# Fitting a nanobody to an arginine-rich helical face of a maturase

The target was a maturase from the Terrabacteria group, possibly one domain of the full protein; the binder was a nanobody. The site posed a mixed chemical problem. Its helical stretch from Arg29 to Arg41 offered greasy surface at Leu34 and Trp37, crowded by the positive charges of Arg29, Arg31, Arg36 and Arg41, with a lone acid, Glu40, among them. Trp59, Arg63 and Arg74 lay nearby. A binder here had to cover nonpolar surface while giving the charged groups suitable partners.

Every structure and every shift in binding described here was computed; none was measured at the bench.

Target sequence: MHDSDFRIVTRFQSEFRGLAEYYQLAYNRHRLGLLRWITERSLTKTLGHKNKISVNKVWNRYRATWQTPAGPRRGLQVKVERGKGKKPLVARWGGVSLARRTTRVTLKDELPVVWRKRPAELIDRLMSGRCELCKAQTEVEVHHIRRLSDLRPGSQVQQPDWAKQMASRRRKALIVCRDCHSGIHSGPSVRQDSVESTLESRVR

Starting nanobody: QVQLQESGGGLVQAGGSLRLSCAASGSISSDYVMGWYRQAPGKQREFVAISYAGYTLYAGSVKGRFTISRDNAKNTVYLQMNSLEPEDTAVYYCNVYEPGADYWGQGTQVTVSA

This is the structural model for those sequences.
């Protein structure tokens, strides 16, 4: 039950790394910088809301540089002390390489055009800048789940609209505005403000 | 370390145009996300436009009327605002993002009269 900044940072880094690796062969991989930008802003806003501090204070608290075999990296770092004789647990955001993969696929391992389009889908959706729930053209964030089974409809609980959209499209990532993303994190319900908003939700 | 200076704001009648400029001190990599946000009185700061690696993205309320561009040789990003409406009245902020850092300008006032 205790929600920690360590767990939040670990989750954001793991999910971004997974998405970056999933799209490592995409021809538009260089645009993952936008995903990094959006995800970092979402992370710092999440930490700020949780701790009731400004994003600037989140950076003051957690900004760090660390060494890796490939050189120094910058980002956010959360350390959790574990007691005597144990190394602290360290969660880091940042340092995920966006360099294009240099290893070539062999000629007999030709990739179908459909497969290439599939890894690029998230990047293209992100580039549209449209909230996939309310359709607003605004600053967007990414909501990501580990497994499609996590969207299961509860027998006693109505499945929220965001989960229905992800399940119907068999997607592990949803592009949403800040308001809709806050609604996802605060619970299963999404406010219905108008008939037009309701109609937009039903389109997909 | 980047410092940002906006200019080009002012008073304009509805239907008019303005061009905002944001000059950055120091070197700006083409990998940086540069953009514009605005804040109307009593409202939260909202996204207007960004430019990254030849890609542009606009808020729906300004798409087709506003154009973001950048001159990397001058370390400057521009916002051409056409067909201005009173709802566009706000303080406009320049933003530059590099991994691990956000930089913001002080803002420039844009006022659109009916």
């Amino acid at each position: 039950m205790h929600d920690s900044d360590f767990r939040i940072v670990t989750r954001f880094q793991s999910e971004f790394r997974g998405l970056a690796e999933y799209y490592q062969l995409a021809y538009n991989r260089h645009r993952l910088g936008l995903l990094r930008w959006i995800t970092e802003r979402s992370l710092t806003k999440t930490l700020g809301h949780k701790n009731k501090i400004s994003v600037n204070k989140v950076w003051n608290r957690y900004r760090a540089t660390w060494q890796t075999p490939a050189g120094p990296r910058r980002g956010l770092q959360v350390k959790v002390e574990r007691g005597k004789g144990k190394k602290p647990l360290v969660a880091r955001w940042g340092g995920v390489s966006l360099a294009r993969r240099t290893t070539r696929v062999t000629l007999k391992d030709e990739l179908p055009v459909v497969w290439r389009k599939r890894p690029a889908e998230l990047i293209d959706r992100l580039m549209s800048g449209r909230c996939e729930l309310c359709k607003a053209q605004t600053e967007v964030e990414v909501h990501h789940i580990r497994r499609l089974s996590d969207l299961r409809p509860g027998s006693q609980v109505q499945q929220p609209d965001w989960a229905k959209q992800m399940a119907s499209r068999r997607r592990k990532a949803l592009i949403v505005c800040r308001d809709c993303h806050s609604g996802i994190h605060s619970g299963p319900s999404v406010r219905q403000d108008s008939v037009e908003s309701t109609l937009e939700s039903r389109v997909r | 370390q980047v410092q940002l200076q906006e200019s080009g704001g002012g008073l304009v009648q509805a239907g008019g145009s303005l061009r905002l400029s944001c000059a950055a001190s120091g070197s700006i990599s083409s990998d940086y996300v540069m953009g514009w946000y605005r804040q109307a009185p009593g409202k939260q700061r909202e996204f207007v436009a960004i430019s990254y690696a030849g890609y542009t993205l606009y808020a729906g309320s300004v798409k087709g009327r506003f154009t973001i561009s950048r001159d990397n040789a001058k370390n400057t990003v521009y916002l051409q605002m056409n067909s201005l409406e009173p709802e566009d009245t706000a303080v406009y902020y320049c933003n530059v993002y590099e991994p691990g850092a956000d930089y913001w300008g002080q803002g420039t006032q844009v006022t659109v009269s009916a």

Numbering runs sequentially along each chain and does not follow an antibody scheme. In the starting model, the binder's Val33 (CDR1), Phe47 (framework) and Ile50 (CDR2) lay against the target, Val33 and Ile50 both on Trp37. Tyr52, Tyr55 and Leu57 of CDR2 covered His30, Arg31, Gly33, Leu34 and Met127. In CDR3, Tyr97 and Gly100 engaged Glu40, Glu98 paired with Arg74, Pro99 touched Arg36, and Asp102 paired with Arg41.

## Y55V + D102T

Tyr55 packed on the target's Arg31 and Leu34, while Asp102 formed a salt bridge with Arg41. Quick pass on Y55V + D102T: the pair seemed binding-neutral by prediction, and the current lead stayed in place. The model gave no reliable placement for either new side chain, so the contacts do not explain how the loss of a charged pair was tolerated.

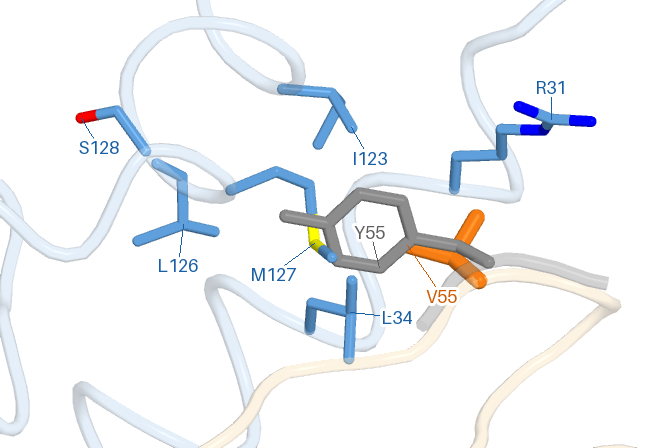
Close-up of Y55V, with the old side chain in gray, the new one in orange and target residues, including Arg31, Leu34 and Met127, in blue. These views use one predicted model apiece and draw its polar contacts as dashes; the discussion ignores those that don't recur across predictions.

## A59E

Ala59, in CDR2, had no lasting contact with the target. The binder with A59E was predicted to be a comparable hit to the current lead, which was kept. Glu59 made no lasting contact either, though the binder's Phe47 now packed on Trp37. A charge that meets no partner probably has little to offer.

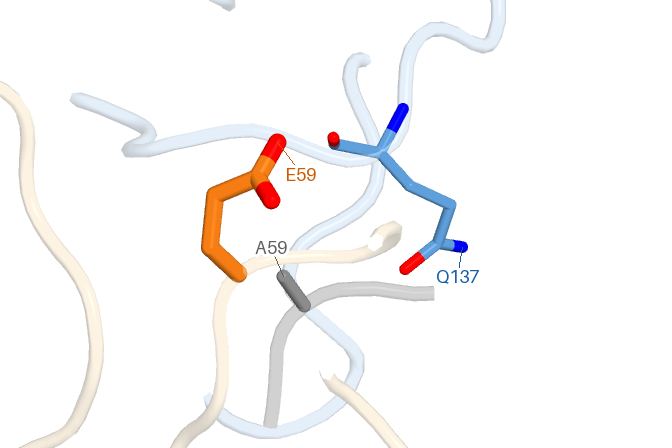
Close-up of A59E near the target's Gln137.

## V33L + Y55V

Val33 sat against Trp37, and Tyr55 against Arg31 and Leu34. V33L + Y55V, applied to this binder, yielded a predicted equivalent of the current lead, so neither mutation was carried forward. The pose shifted, yet Leu33 still met Trp37 and Val55 still met Arg31 and Leu34. Exchanging one nonpolar side chain for another at 33, and keeping a nonpolar one at 55, likely preserved the character of the surface.

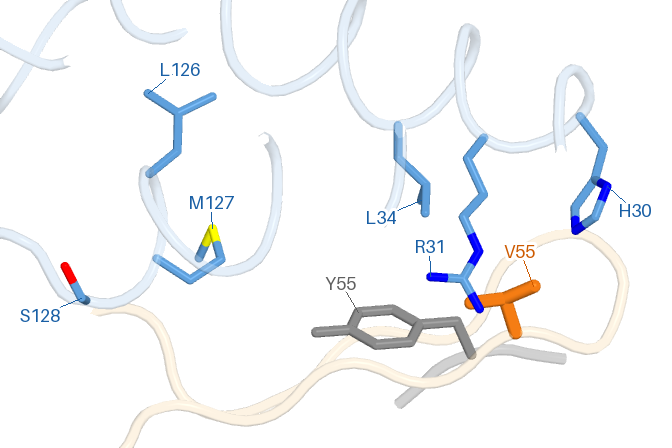
Close-up of Y55V, here made together with V33L, beside the target's His30, Arg31 and Leu34.

## Y97F

Tyr97, in CDR3, packed on Trp37 and Glu40 and hydrogen-bonded to Glu40. This mutation removes only its hydroxyl group. Following Y97F, the binder was predicted to bind the target more weakly, and the current lead remained. Phe97 had no dependable modelled position, but the likeliest cost was the hydrogen bond to Glu40, which phenylalanine cannot make.

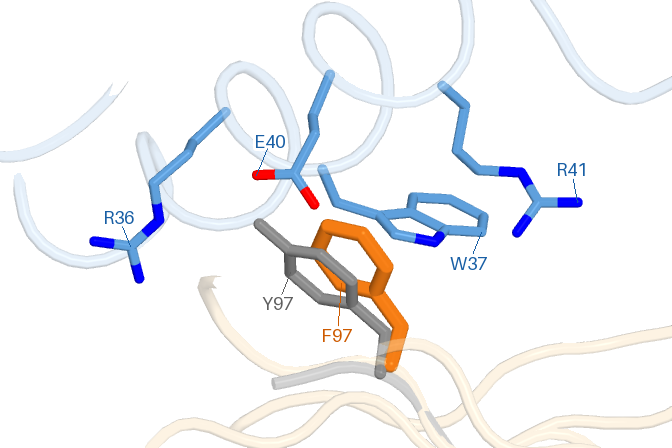
Close-up of Y97F, with the mutant laid onto the earlier design's pose, near the target's Arg36, Trp37 and Glu40.

## Y55H

Tyr55 was again the residue replaced, with its packing on Arg31 and Leu34. When Y55H was introduced into the current lead, predicted binding was weakened, and the mutation was dropped. His55 could not be placed with confidence. Histidine is more polar than tyrosine or valine and can carry positive charge, which would sit poorly beside Leu34 and Arg31.

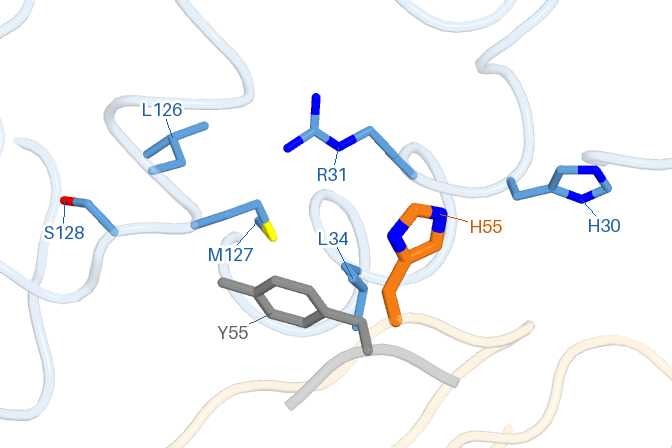
Close-up of Y55H beside the target's His30, Arg31 and Leu34.

## G54A + Y97R

Gly54 had no lasting target contact; Tyr97 held its packing on Trp37 and Glu40 and its hydrogen bond to Glu40. As for G54A + Y97R, the binder ended up with worse predicted binding, and the lead was unchanged. Neither new residue had a trustworthy placement. Arginine's charge is opposite to that of Glu40, but it lacks an aromatic ring for Trp37 and adds positive charge near Arg36 and Arg41. That may have contributed, although the pair was never separated.

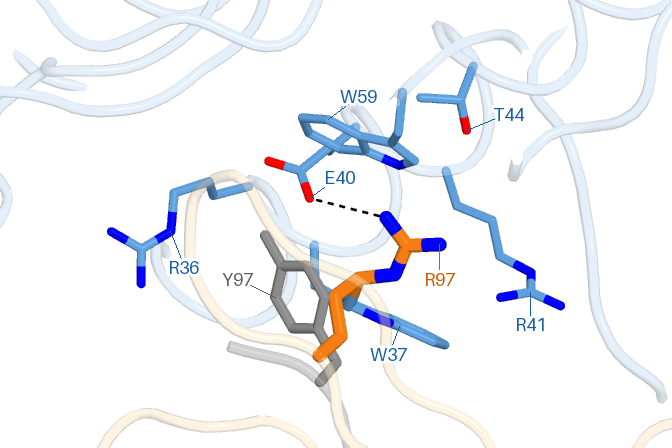
Close-up of Y97R near the target's Trp37, Glu40 and Arg41.

## V33T + Y58F

Val33 packed on Trp37, whereas Tyr58, in CDR2, had no steady contact. Quick pass on V33T + Y58F: the pair seemed to hurt binding in the prediction, and the lead was retained. Neither replacement was confidently positioned. Threonine is close to valine in size but more polar, a plausible handicap against Trp37; the share due to Y58F is unknown.

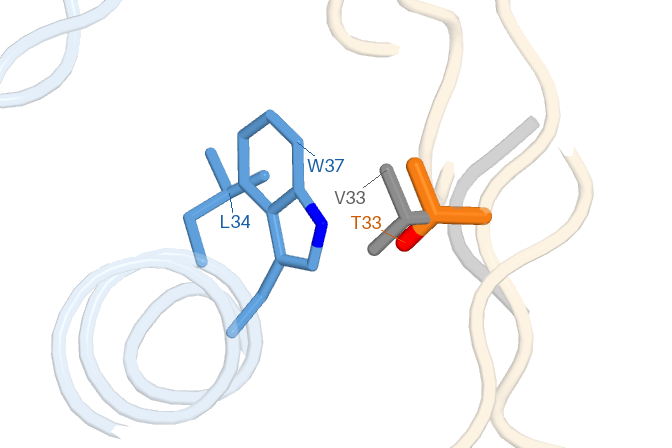
Close-up of V33T, with the mutant laid onto the earlier design's pose, near the target's Leu34 and Trp37.

## G54H + G100A

Gly54 still lacked a steady contact. Gly100, in CDR3, used its backbone to hydrogen-bond with Glu40 and Arg63. The binder with G54H + G100A was a stronger predicted hit than the current lead, and both mutations were carried forward.

Ala100 kept both backbone hydrogen bonds and added packing on Trp59, Arg74 and Gly75. His54 touched nothing steadily. Elsewhere, the binder's Asp31 gained a salt bridge with Arg29, and Tyr55 a hydrogen bond to Arg31. The small nonpolar surface of Ala100 is a reasonable source of some of the gain, but the mutations were not tested apart.

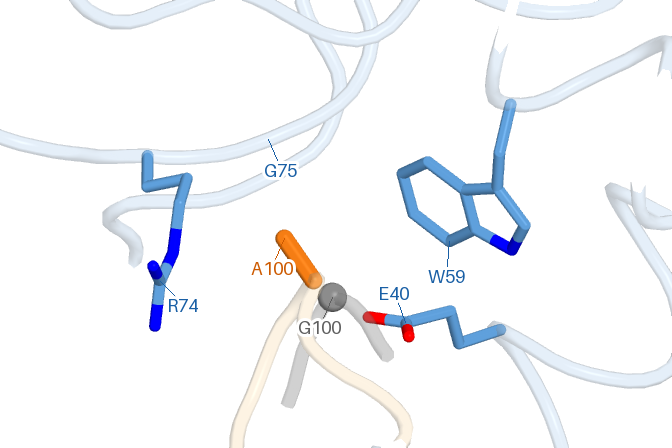
Close-up of G100A beside the target's Glu40, Trp59 and Arg74.

## Y97I + D102Y

In the new lead, Tyr97 kept its contacts with Trp37 and Glu40, while Asp102 no longer had a steady one. Y97I + D102Y, applied to this binder, yielded a far looser predicted binder of the target, and the lead stood. No reliable pose emerged for either residue. Isoleucine is nonpolar but has neither the ring nor the hydroxyl of tyrosine, so the hydrogen bond to Glu40 could not survive; D102Y may also have played a part.

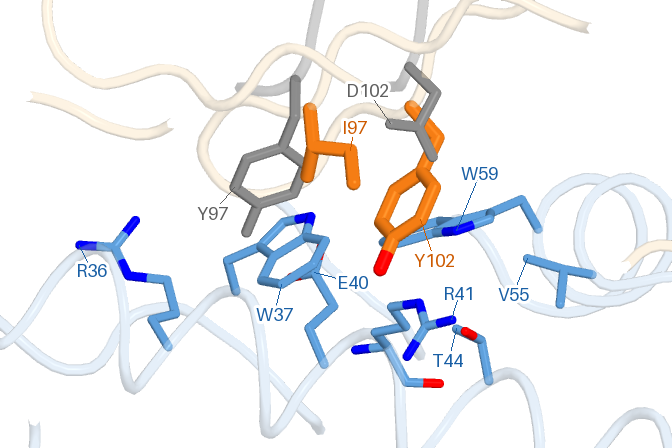
Close-up of D102Y and Y97I among the target's Trp37, Glu40, Arg41 and Trp59.

## A53L + Y97I

Ala53, in CDR2, packed on His30, and Tyr97 again served Trp37 and Glu40. Following A53L + Y97I, the binder was predicted to bind the target far more weakly, and neither mutation was kept. The new side chains had no dependable placement. The loss of Tyr97's hydroxyl and ring is again a likely contributor, while the effect of a bulkier residue at 53 remains unresolved.

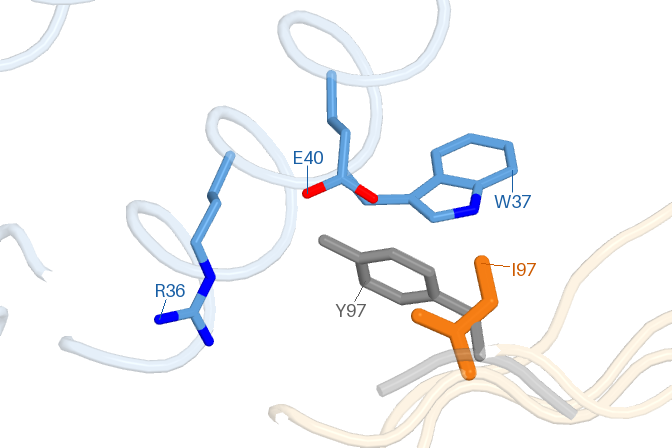
Close-up of Y97I, with the mutant laid onto the earlier design's pose, near the target's Arg36, Trp37 and Glu40.

## Y52W

Tyr52, in CDR2, packed on His30, Gly33 and Leu34. When Y52W was introduced into the current lead, predicted binding was weakened, and Tyr52 was retained. Trp52 could not be placed confidently. Both residues are aromatic, so the larger size of tryptophan may have been the difficulty.

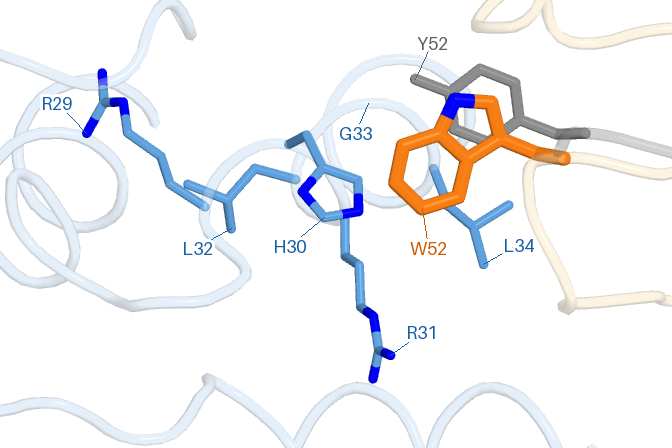
Close-up of Y52W beside the target's His30, Gly33 and Leu34.

## V33Y + A101Y

Val33 packed on Trp37, and Ala101, in CDR3, made only slight contact with Arg74. As for V33Y + A101Y, the binder ended up binding better by prediction, and both mutations joined the lead.

The pose shifted. Tyr33 packed on Gly33, Arg36 and Trp37, and its side chain hydrogen-bonded to Arg36 and to the backbone of Gly33. Tyr101 packed on Arg63 and Arg74. The binder's Asp31 exchanged Arg29 for Arg36, and Leu57 gained Leu34 and Ile38, while Tyr52 lost Leu34 and Ala53 lost His30. Tyrosine pairs a broad ring with a polar hydroxyl, which plausibly suits a surface of tryptophan and arginine. How the two mutations shared the gain is unknown.

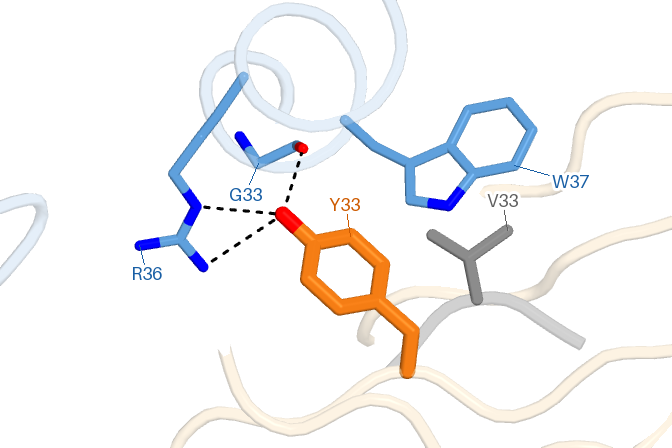
Close-up of V33Y beside the target's Gly33, Arg36 and Trp37.

## Y33S + Y58L

Tyr33 now held the contacts just described, and Tyr58 only grazed Met127. Quick pass on Y33S + Y58L: the pair seemed to hurt binding badly in the prediction, so the lead was left alone. Neither Ser33 nor Leu58 kept a steady contact. The pose moved, and Leu57 lost Leu34, Trp37 and Ile38. New contacts from Tyr37, Ile50 and Ala100 evidently did not compensate. Serine is too small to replace the ring of Tyr33, probably a major part of the loss.

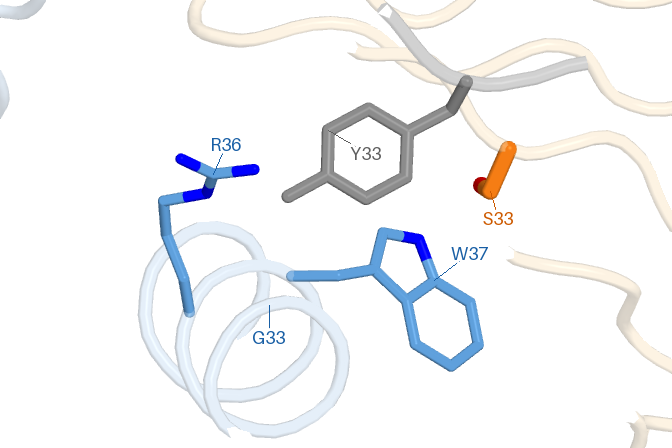
Close-up of Y33S beside the target's Gly33, Arg36 and Trp37.

## H54D + Y101S

His54 had no steady contact, and Tyr101 packed on Arg63 and Arg74. The binder with H54D + Y101S was a weaker predicted hit than the current lead, and both mutations were discarded. Ser101 hydrogen-bonded to Arg74, Asp54 found no steady partner, and Tyr55 gained a hydrogen bond to Arg31. Serine's small side chain probably could not replace the tyrosine's packing, though H54D may have contributed.

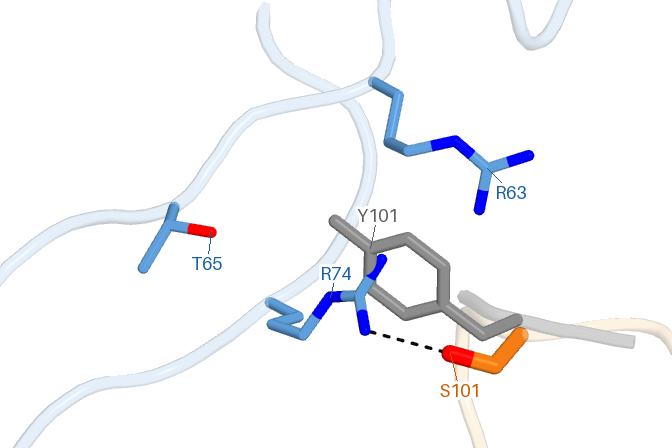
Close-up of Y101S beside the target's Arg63 and Arg74.

## Y55A

Tyr55 packed on His30, Arg31 and Leu34. Y55A, applied to this binder, yielded a tighter predicted binder of the target, and the mutation was carried forward. Ala55 touched the same three residues, and Ala53 regained its packing on His30. The small nonpolar side chain may simply fit this crowded spot more easily. That reading also agrees with valine being tolerated here and histidine not.

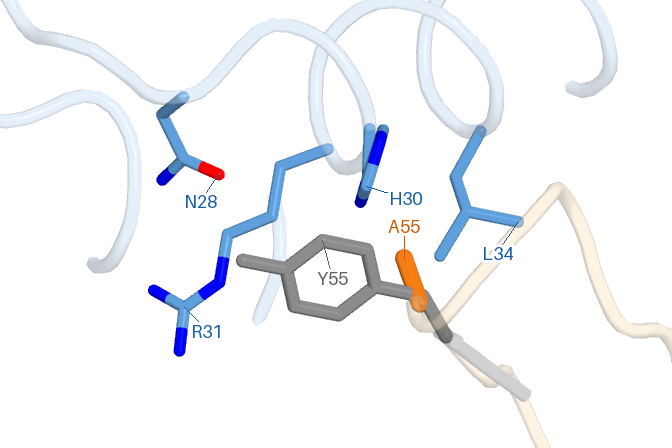
Close-up of Y55A beside the target's His30, Arg31 and Leu34.

## Y33D + Y52V

Tyr33 packed on Gly33, Arg36 and Trp37 with its two hydrogen bonds, and Tyr52 packed on His30, Gly33 and Leu98. Following Y33D + Y52V, the binder was predicted to bind the target far more weakly, and the lead kept both tyrosines. Asp33 did form a salt bridge with Arg36, and Val52 packed on Gly33 and Leu34. However, Asp31 lost its own salt bridge with Arg36, and Ala53 and His54 lost His30. One new charged pair probably could not repay the loss of two aromatic side chains.

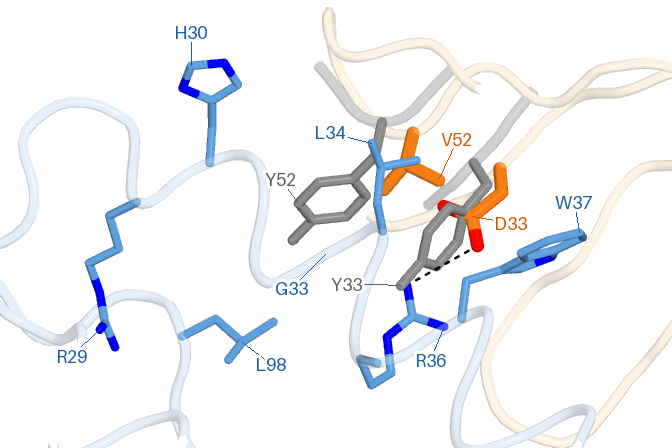
Close-up of Y52V and Y33D among the target's His30, Gly33, Arg36 and Trp37.

## D31Y + A100S

Asp31, in CDR1, formed a salt bridge with Arg36. Ala100 packed on Trp59 and Arg63, with a backbone hydrogen bond to Arg63. When D31Y + A100S was introduced into the current lead, predicted binding was weakened, and neither mutation was adopted. Ser100 kept all of Ala100's contacts, but Tyr31 had no steady one, and Tyr33 lost Arg36. New packing by Phe47 on Met127 and by Tyr52 on Leu34 did not make up the difference. The missing negative charge at 31 is the likelier cause, though serine's polarity cannot be excluded.

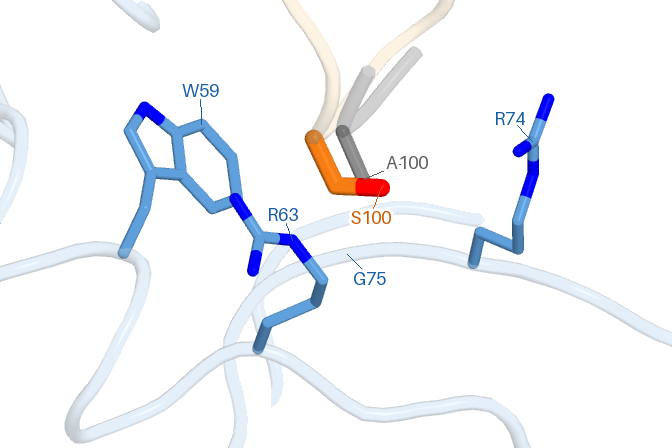
Close-up of A100S beside the target's Trp59, Arg63 and Arg74.

## The best design

The best design was the lead reached with Y55A. It carried V33Y, G54H, Y55A, G100A and A101Y, and its predicted binding was far stronger than that of the starting nanobody. Its modelled interface deserves moderate confidence.

Final nanobody: QVQLQESGGGLVQAGGSLRLSCAASGSISSDYYMGWYRQAPGKQREFVAISYAHATLYAGSVKGRFTISRDNAKNTVYLQMNSLEPEDTAVYYCNVYEPAYDYWGQGTQVTVSA

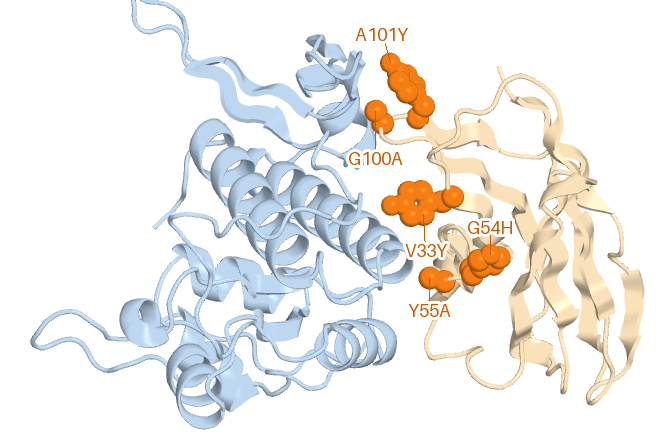
The whole final complex, with the target in pale blue, the binder in pale orange and the side chains that differ from the start shown as orange spheres.

## What this target wants from a binder

The predictions favor tyrosine at binder position 97 most consistently. It packs near Glu40 and hydrogen-bonds to it; phenylalanine alone weakened predicted binding, and the combinations containing arginine or isoleucine also fared worse.

Position 33 should cover Trp37 and Arg36. Tyrosine is favored there, valine or leucine looks serviceable, and the small or polar choices threonine, serine and aspartate all appeared in weaker mutants, each with a second mutation. At 52, tyrosine is preferred to tryptophan; valine is doubtful, having been tried only alongside Y33D.

Position 55 wants a small, nonpolar side chain near His30, Arg31 and Leu34: alanine helped, valine was neutral and histidine hurt. Position 100 seems to suit alanine beside Trp59, and position 101 a tyrosine across Arg63 and Arg74, though both lessons come from paired mutations.

Negative charge is best placed where it meets arginine, as modelled for Asp31 with Arg36 and Glu98 with Arg74. It is no substitute for aromatic cover over Trp37. The predictions therefore advise against removing the ring at 33 or 97, putting histidine at 55, or expecting a single new polar contact to repay lost packing.